Q: The target is a carrier domain-containing protein from Streptomyces.

Target sequence: MFNGAANEAFSDVDGISRVIGAEMGDILSRVPLTPDEDFAASGGDSLRAVDLINRLVDRWHPVEGDAAERLRAALVTAVFDQATPGHLAAVVVAESRPPAT

Starting minibinder: SKMLRAILKVLKDIVTELEAGPPPQRARNIHAFLLSLSQKLKAYYRDTAGDQAKVDVLADVIDSLKELKADGKTDDAAGLKKAAEAMIGVLEN

Folding the sequences together gives this model.
Amino acid sequence: MFNGAANEAFSDVDGISRVIGAEMGDILSRVPLTPDEDFAASGGDSLRAVDLINRLVDRWHPVEGDAAERLRAALVTAVFDQATPGHLAAVVVAESRPPAT
Amino acid sequence: SKMLRAILKVLKDIVTELEAGPPPQRARNIHAFLLSLSQKLKAYYRDTAGDQAKVDVLADVIDSLKELKADGKTDDAAGLKKAAEAMIGVLEN
Repeated sequence: MFNGAANEAFSDVDGISRVIGAEMGDILSRVPLTPDEDFAASGGDSLRAVDLINRLVDRWHPVEGDAAERLRAALVTAVFDQATPGHLAAVVVAESRPPAT
Repeated sequence: SKMLRAILKVLKDIVTELEAGPPPQRARNIHAFLLSLSQKLKAYYRDTAGDQAKVDVLADVIDSLKELKADGKTDDAAGLKKAAEAMIGVLEN
């Protein structure tokens, strides 16, 4: 059984999805979004989307640098594809892995 | 401000995305975002800063984005990039 080598510092996609849903809920002044609820369809306008992206970057890469910039760029792309807690959680997990060498 | 710096970073990432040639639905979502954001920035510079030059640039951006929509071209990456670059210019000056 493989262990440790393929894992990231983040716990799991489901846990991260719940955190993102709660952040979205806070911005929208409502209960947390479920993994499949779209932020834009739930009232997430442009400024709220920027606020969300900034909060998520600050949470997982609070120090400015390449990792923070990569996460922000990936979150921007993801928001314009599908701004759901589940989708954004997958992006956070993917961007927390070290780049392959 | 922190919010304006965050907006600037997002706009620069959007320009990079548009240069890469996004799928049409992503481009249409970017159009909606840019239209909403330009309207909010115009209101901000009108109401808090009183900077008419920036208001006028943002009014032109809004008009160009509405024209893209009227023409059925909300996935036109070149037109969207031009709008985003104008908004970046407002924030950097």

A: All structures and effects on binding discussed here are computed predictions, not measurements.

Q: What does S36Y, in the binder's second helix, do?

A: Predicted affinity is far lower than for the starting design. Binder S36 hydrogen-bonds to target S46, and with tyrosine the binder has no reliable placement. The ring may be too bulky for this spot.

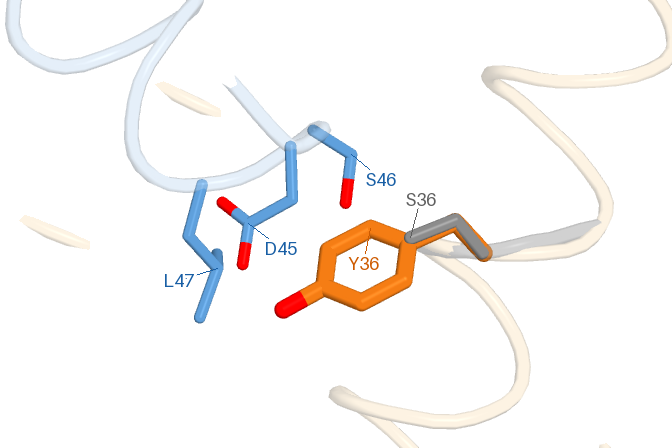
S36Y is overlaid on the earlier pose near target D45, S46 and L47, with the old side chain gray, the new one orange and target residues blue. Dashes in these pictures mark polar contacts in a single prediction; some don't hold up in repeat predictions, and the text doesn't count them.

Q: And M3G, in the first helix?

A: It lowers predicted affinity sharply. Binder M3 rests against target V50 and D51, while the glycine design finds no convincing fit. Glycine removes that side chain and may also loosen the helix.

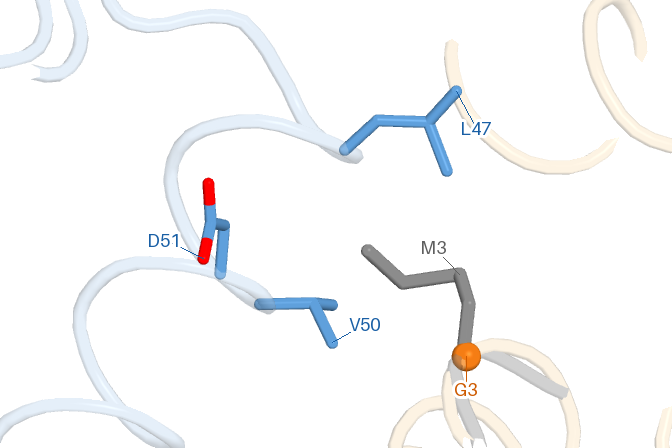
M3G is laid onto the earlier pose beside target L47, V50 and D51.

Q: How does F33M fare in the second helix?

A: Much lower predicted affinity follows. Binder F33 lies against target S46, V50 and F80. With methionine the docking is uncertain, suggesting that a flexible hydrophobic chain cannot replace the broad ring.

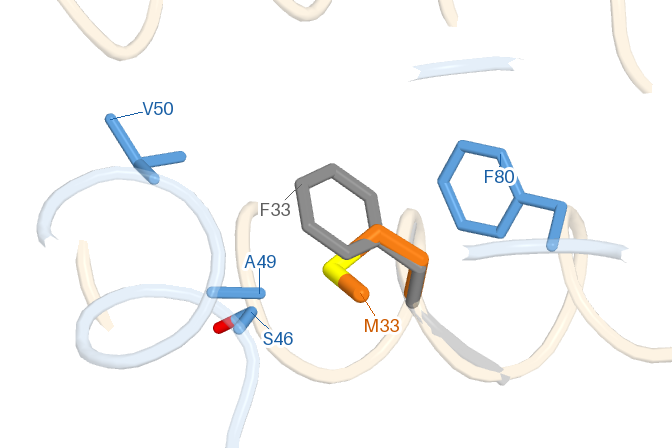
F33M appears on the earlier pose with target S46, A49, V50 and F80.

Q: What about V10A, in the first helix?

A: Predicted affinity is far lower. Binder V10 nestles against target V50 and V76. Alanine is probably too short to fill that hydrophobic space, though there is no dependable complex to inspect.

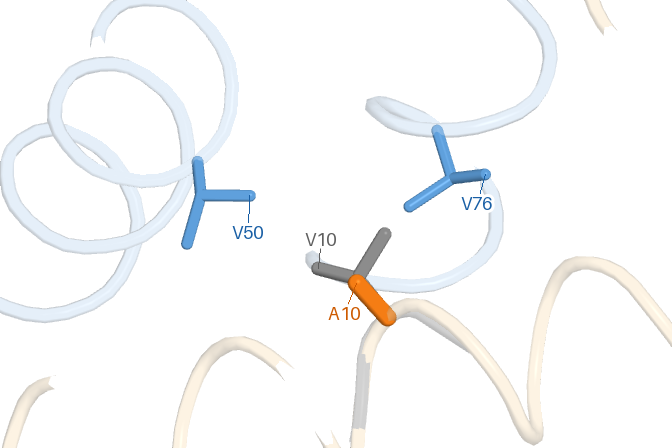
V10A is superimposed on the earlier pose by target V50 and V76.

Q: What happens with K40S, in the second helix?

A: This design has much lower predicted affinity. Binder K40 runs along target D45 and L47 and forms a salt bridge with D45. Serine lacks both the reach and the charge, which may be why no clear binding mode emerges.

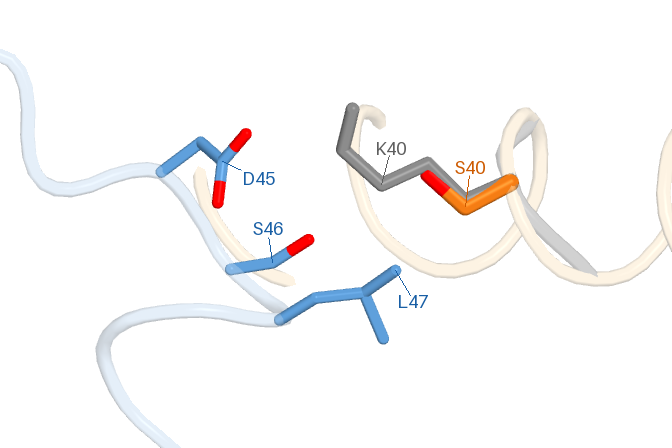
K40S is set on the earlier pose near target D45, S46 and L47.

Q: And K40Y at the same position?

A: Again, predicted affinity is far lower. The binder docks differently, with its Y40 against target S46 and V50 and the salt bridge to D45 gone. Bulk alone seems no substitute for a long, positive side chain.

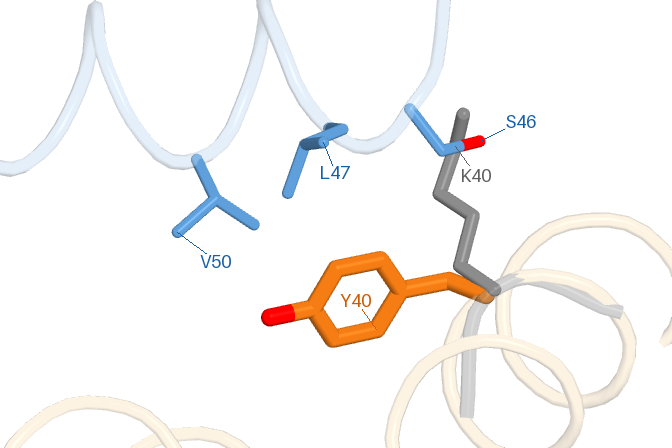
K40Y is shown with target S46, L47 and V50, the old binder laid onto the new pose.

Q: What does S36L give?

A: A large drop in predicted affinity. Leucine cannot keep serine's hydrogen bond to target S46, and the binder's position becomes doubtful. A nonpolar group probably suits this polar site poorly.

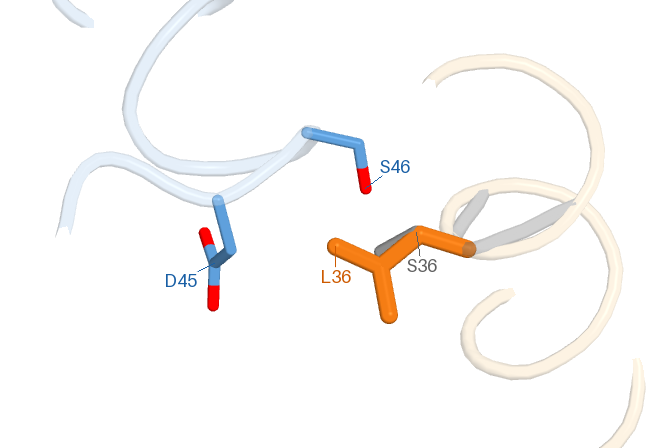
S36L is overlaid on the earlier pose beside target D45 and S46.

Q: How about N29H, in the second helix?

A: Predicted affinity comes out much lower. Binder N29 leans on target F80 and hydrogen-bonds to its backbone. Histidine can also donate a hydrogen bond, but it yields no trustworthy complex, perhaps because its geometry differs.

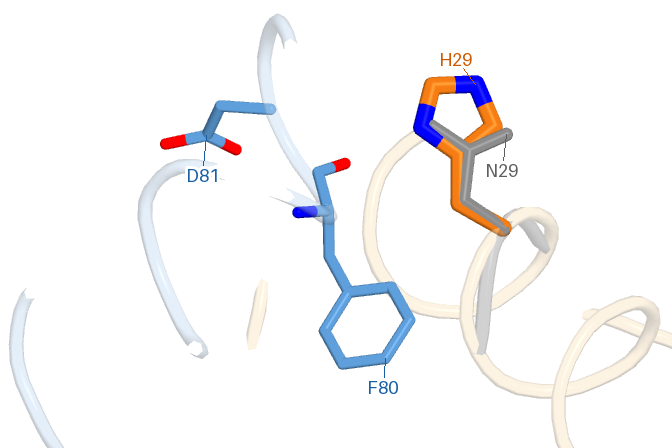
N29H sits on the earlier pose next to target F80 and D81.

Q: What comes of S36K?

A: Far lower predicted affinity, with no settled docking. Although target D45 is nearby and negative, lysine may be too long to replace serine's close hydrogen bond to target S46.

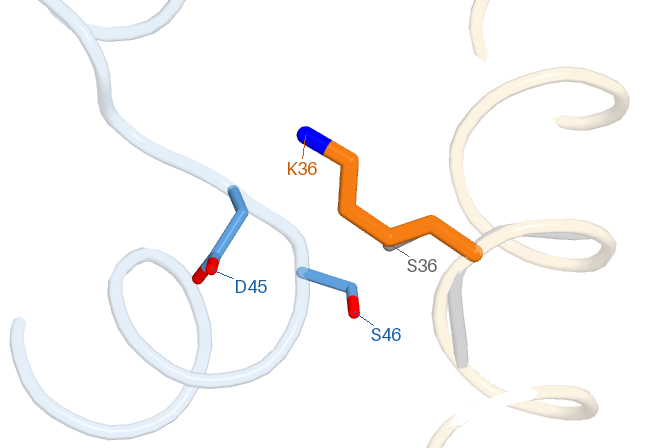
S36K is placed on the earlier pose with target D45 and S46.

Q: What is the effect of N29G?

A: Predicted affinity falls steeply, and the binder's placement is unclear. Glycine has no side chain to bond with the backbone of target F80, so crowding is unlikely to be the only concern at this position.

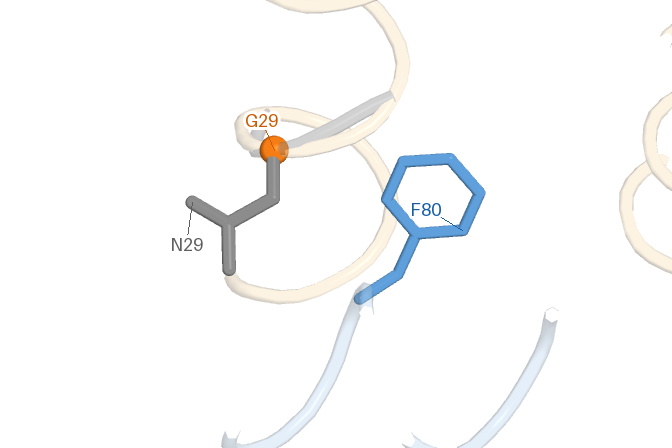
N29G is mapped onto the earlier pose beside target F80.

Q: And N29Y?

A: It too leaves predicted affinity far lower. Tyrosine could in principle stack with target F80, but no credible arrangement appears. Asparagine's hydrogen bond may matter more than extra aromatic surface.

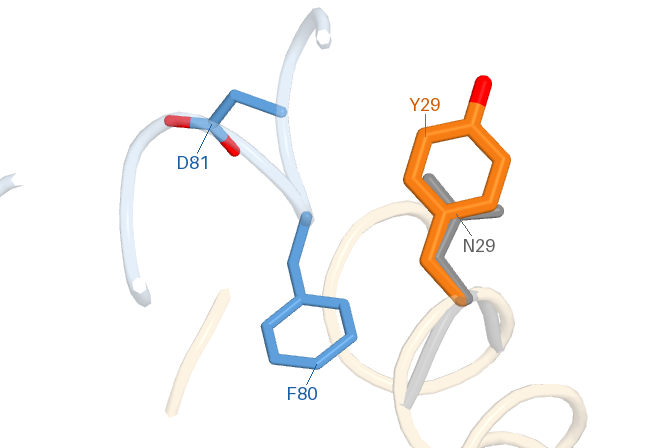
N29Y is drawn on the earlier pose near target F80 and D81.

Q: How does N29S compare with the current lead?

A: Its predicted affinity is much lower, and its docking is unresolved. Serine is polar but may fall short of the target's F80 backbone. Together, these replacements suggest that asparagine's length and amide both count.

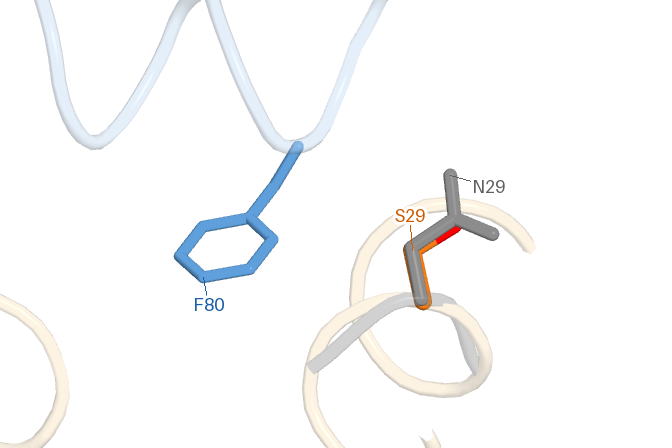
N29S is superimposed on the earlier pose by target F80.

Q: What about I14Y, in the first helix?

A: This lowers predicted affinity greatly. Binder I14 touches target F80, and tyrosine, which gives no reliable fit, may overfill the space. The starting design is still the current lead.

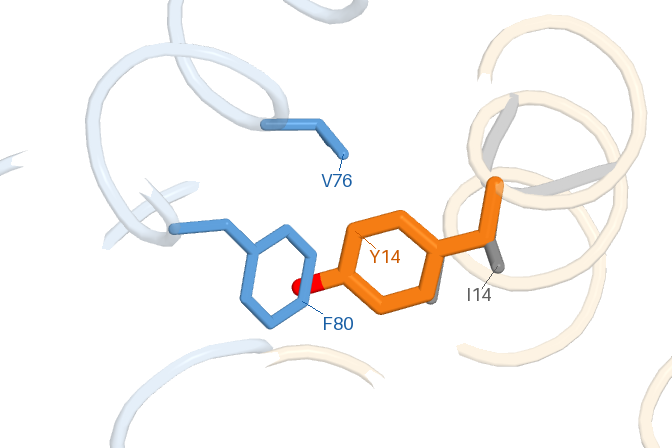
I14Y is laid onto the earlier pose with target V76 and F80.

Q: What does T48V, in the second helix, do?

A: Predicted affinity is higher, so this becomes the current lead and T48V is carried forward. Neither residue makes steady contact with the target, so contacts do not explain the gain. An effect on the binder's own fold is possible.

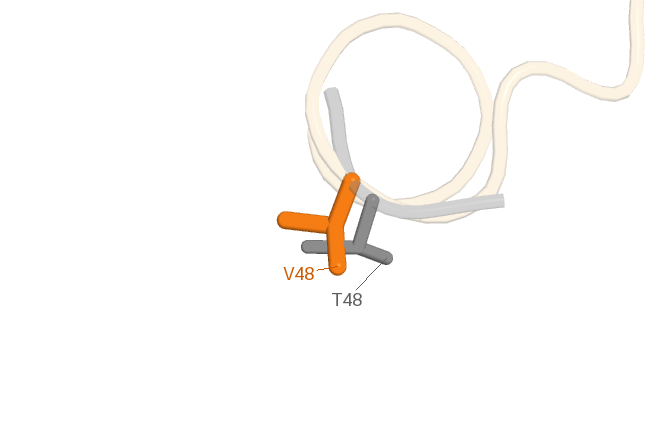
T48V is shown with no target residue close enough to draw.

Q: And L37G, in the same helix?

A: Against the current lead, predicted affinity is far lower. The binder's backbone here hydrogen-bonds to target S46 with either residue, so that bond does not account for the loss. Glycine may weaken the helix or leave a cavity.

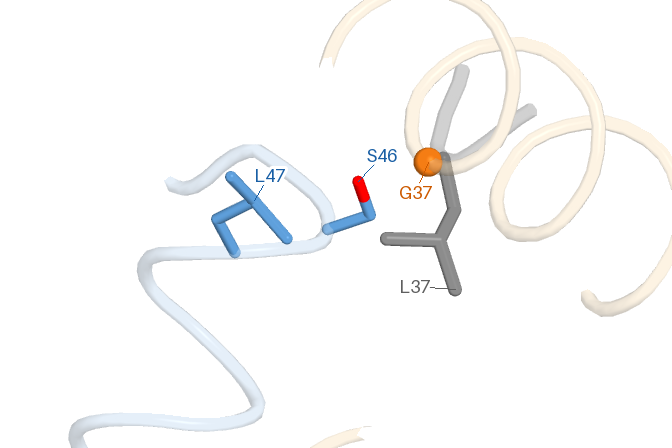
L37G is shown beside target S46 and L47.

Q: How does K66E, in the third helix, turn out?

A: It raises predicted affinity, making T48V+K66E the current lead. The charge flips from positive to negative, but neither side chain engages the target consistently, which leaves the improvement unexplained.

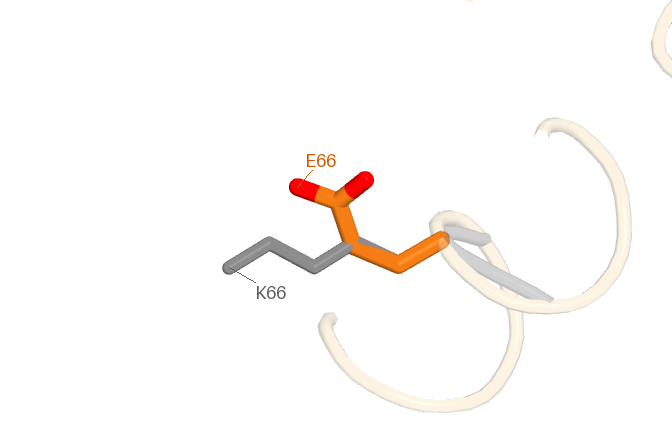
K66E appears with no target residue within drawing range.

Q: What happens with I30R, in the second helix?

A: Predicted affinity is much lower than the current lead's. Binder I30 presses against target F80, and with arginine the complex is poorly defined. A long, charged side chain probably disrupts the hydrophobic cluster around that ring.

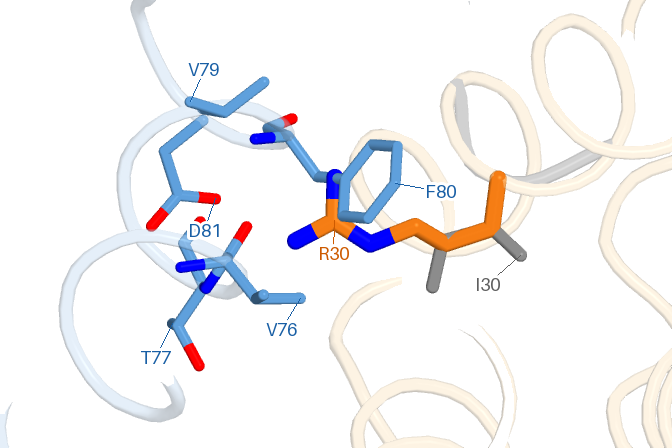
I30R is overlaid on the earlier pose among target V76, T77, V79, F80 and D81.

Q: And R26N, earlier in that helix?

A: The result is far lower predicted affinity. Binder R26 lies along target T77 and F80 and forms a salt bridge with D81, whereas the shorter, neutral asparagine only grazes F80 and D81. Elsewhere, binder M3 loses contact with target V50, and binder D13 loses its salt bridge to target R72. Arginine may therefore steady the wider interface.

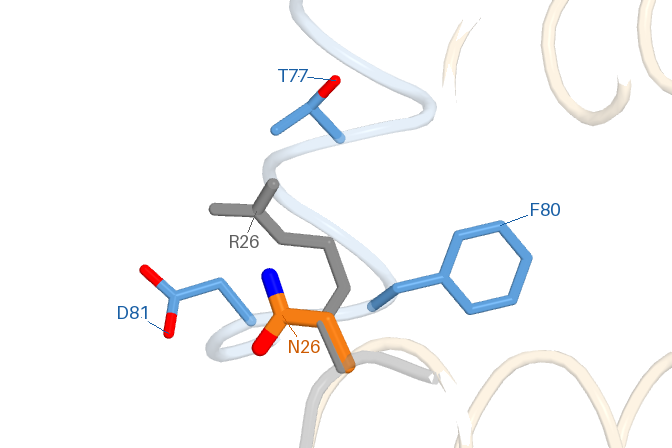
R26N is shown with target T77, F80 and D81.

Q: What does S36D do?

A: Predicted affinity is higher, and this design becomes the current lead. Aspartate keeps serine's hydrogen bond to target S46, adds one to that residue's backbone and sits snugly against it. These gains apparently outweigh the nearby negative charge of target D45. Unlike tyrosine, leucine or lysine, it offers a compact hydrogen-bond acceptor, which generally suits the start of a helix, where target S46 lies.

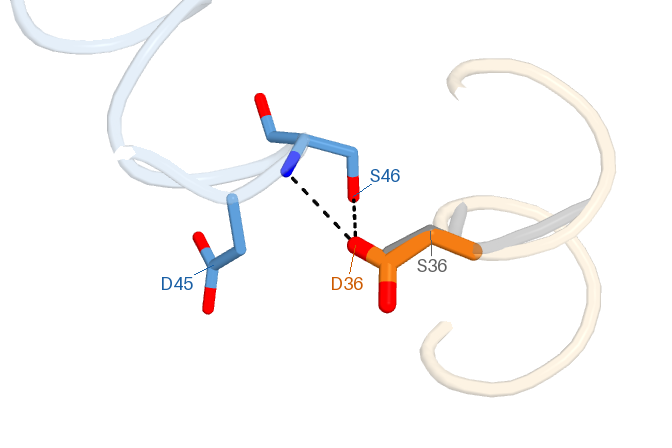
S36D is shown next to target D45 and S46.

Q: Which design is best overall?

A: It is T48V+K66E+S36D, with far higher predicted affinity than the start and a confidently modelled interface.

Final sequence: SKMLRAILKVLKDIVTELEAGPPPQRARNIHAFLLDLSQKLKAYYRDVAGDQAKVDVLADVIDSLEELKADGKTDDAAGLKKAAEAMIGVLEN

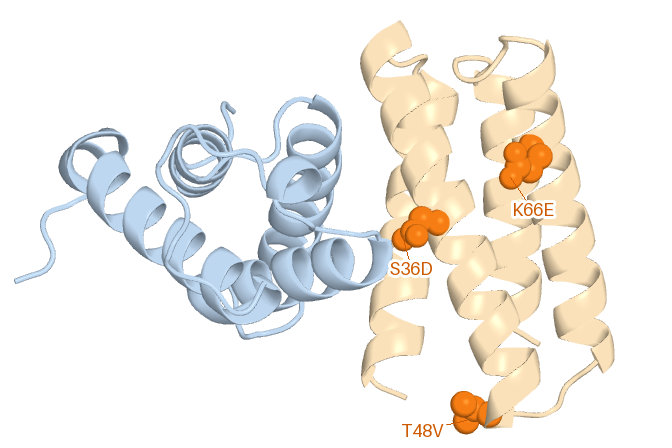
The whole final complex has the target in pale blue and the binder in pale orange, with the side chains from T48V+K66E+S36D as orange spheres.

Q: What does this target want from a binder?

A: The predictions favor a closely fitted hydrophobic face across two helices. Binder M3, I7, V10 and F33 cover the target patch of L47, V50 and V76, while binder I14, I30 and F33 surround target F80. Binder position 33 appears to need its ring, positions 3 and 10 enough nonpolar bulk, and positions 14 and 30 a medium aliphatic side chain.

Around that face, they favor specific polar partners: binder N29 for the target's F80 backbone, binder D36 for target S46, and the long, positive binder R26 and K40 for target D81 and D45. Binder K9, D13 and E17 also pair with target E64, R72 and T77, respectively, though no change tests them. Away from the interface, binder V48 and E66 are favored for unclear reasons.

The predictions argue against glycine at binder positions 3, 29 and 37, shrinking the hydrophobic side chains, crowding target F80 with tyrosine or a new charge, putting large or nonpolar residues at binder position 36, and giving up the salt bridges of binder R26 and K40.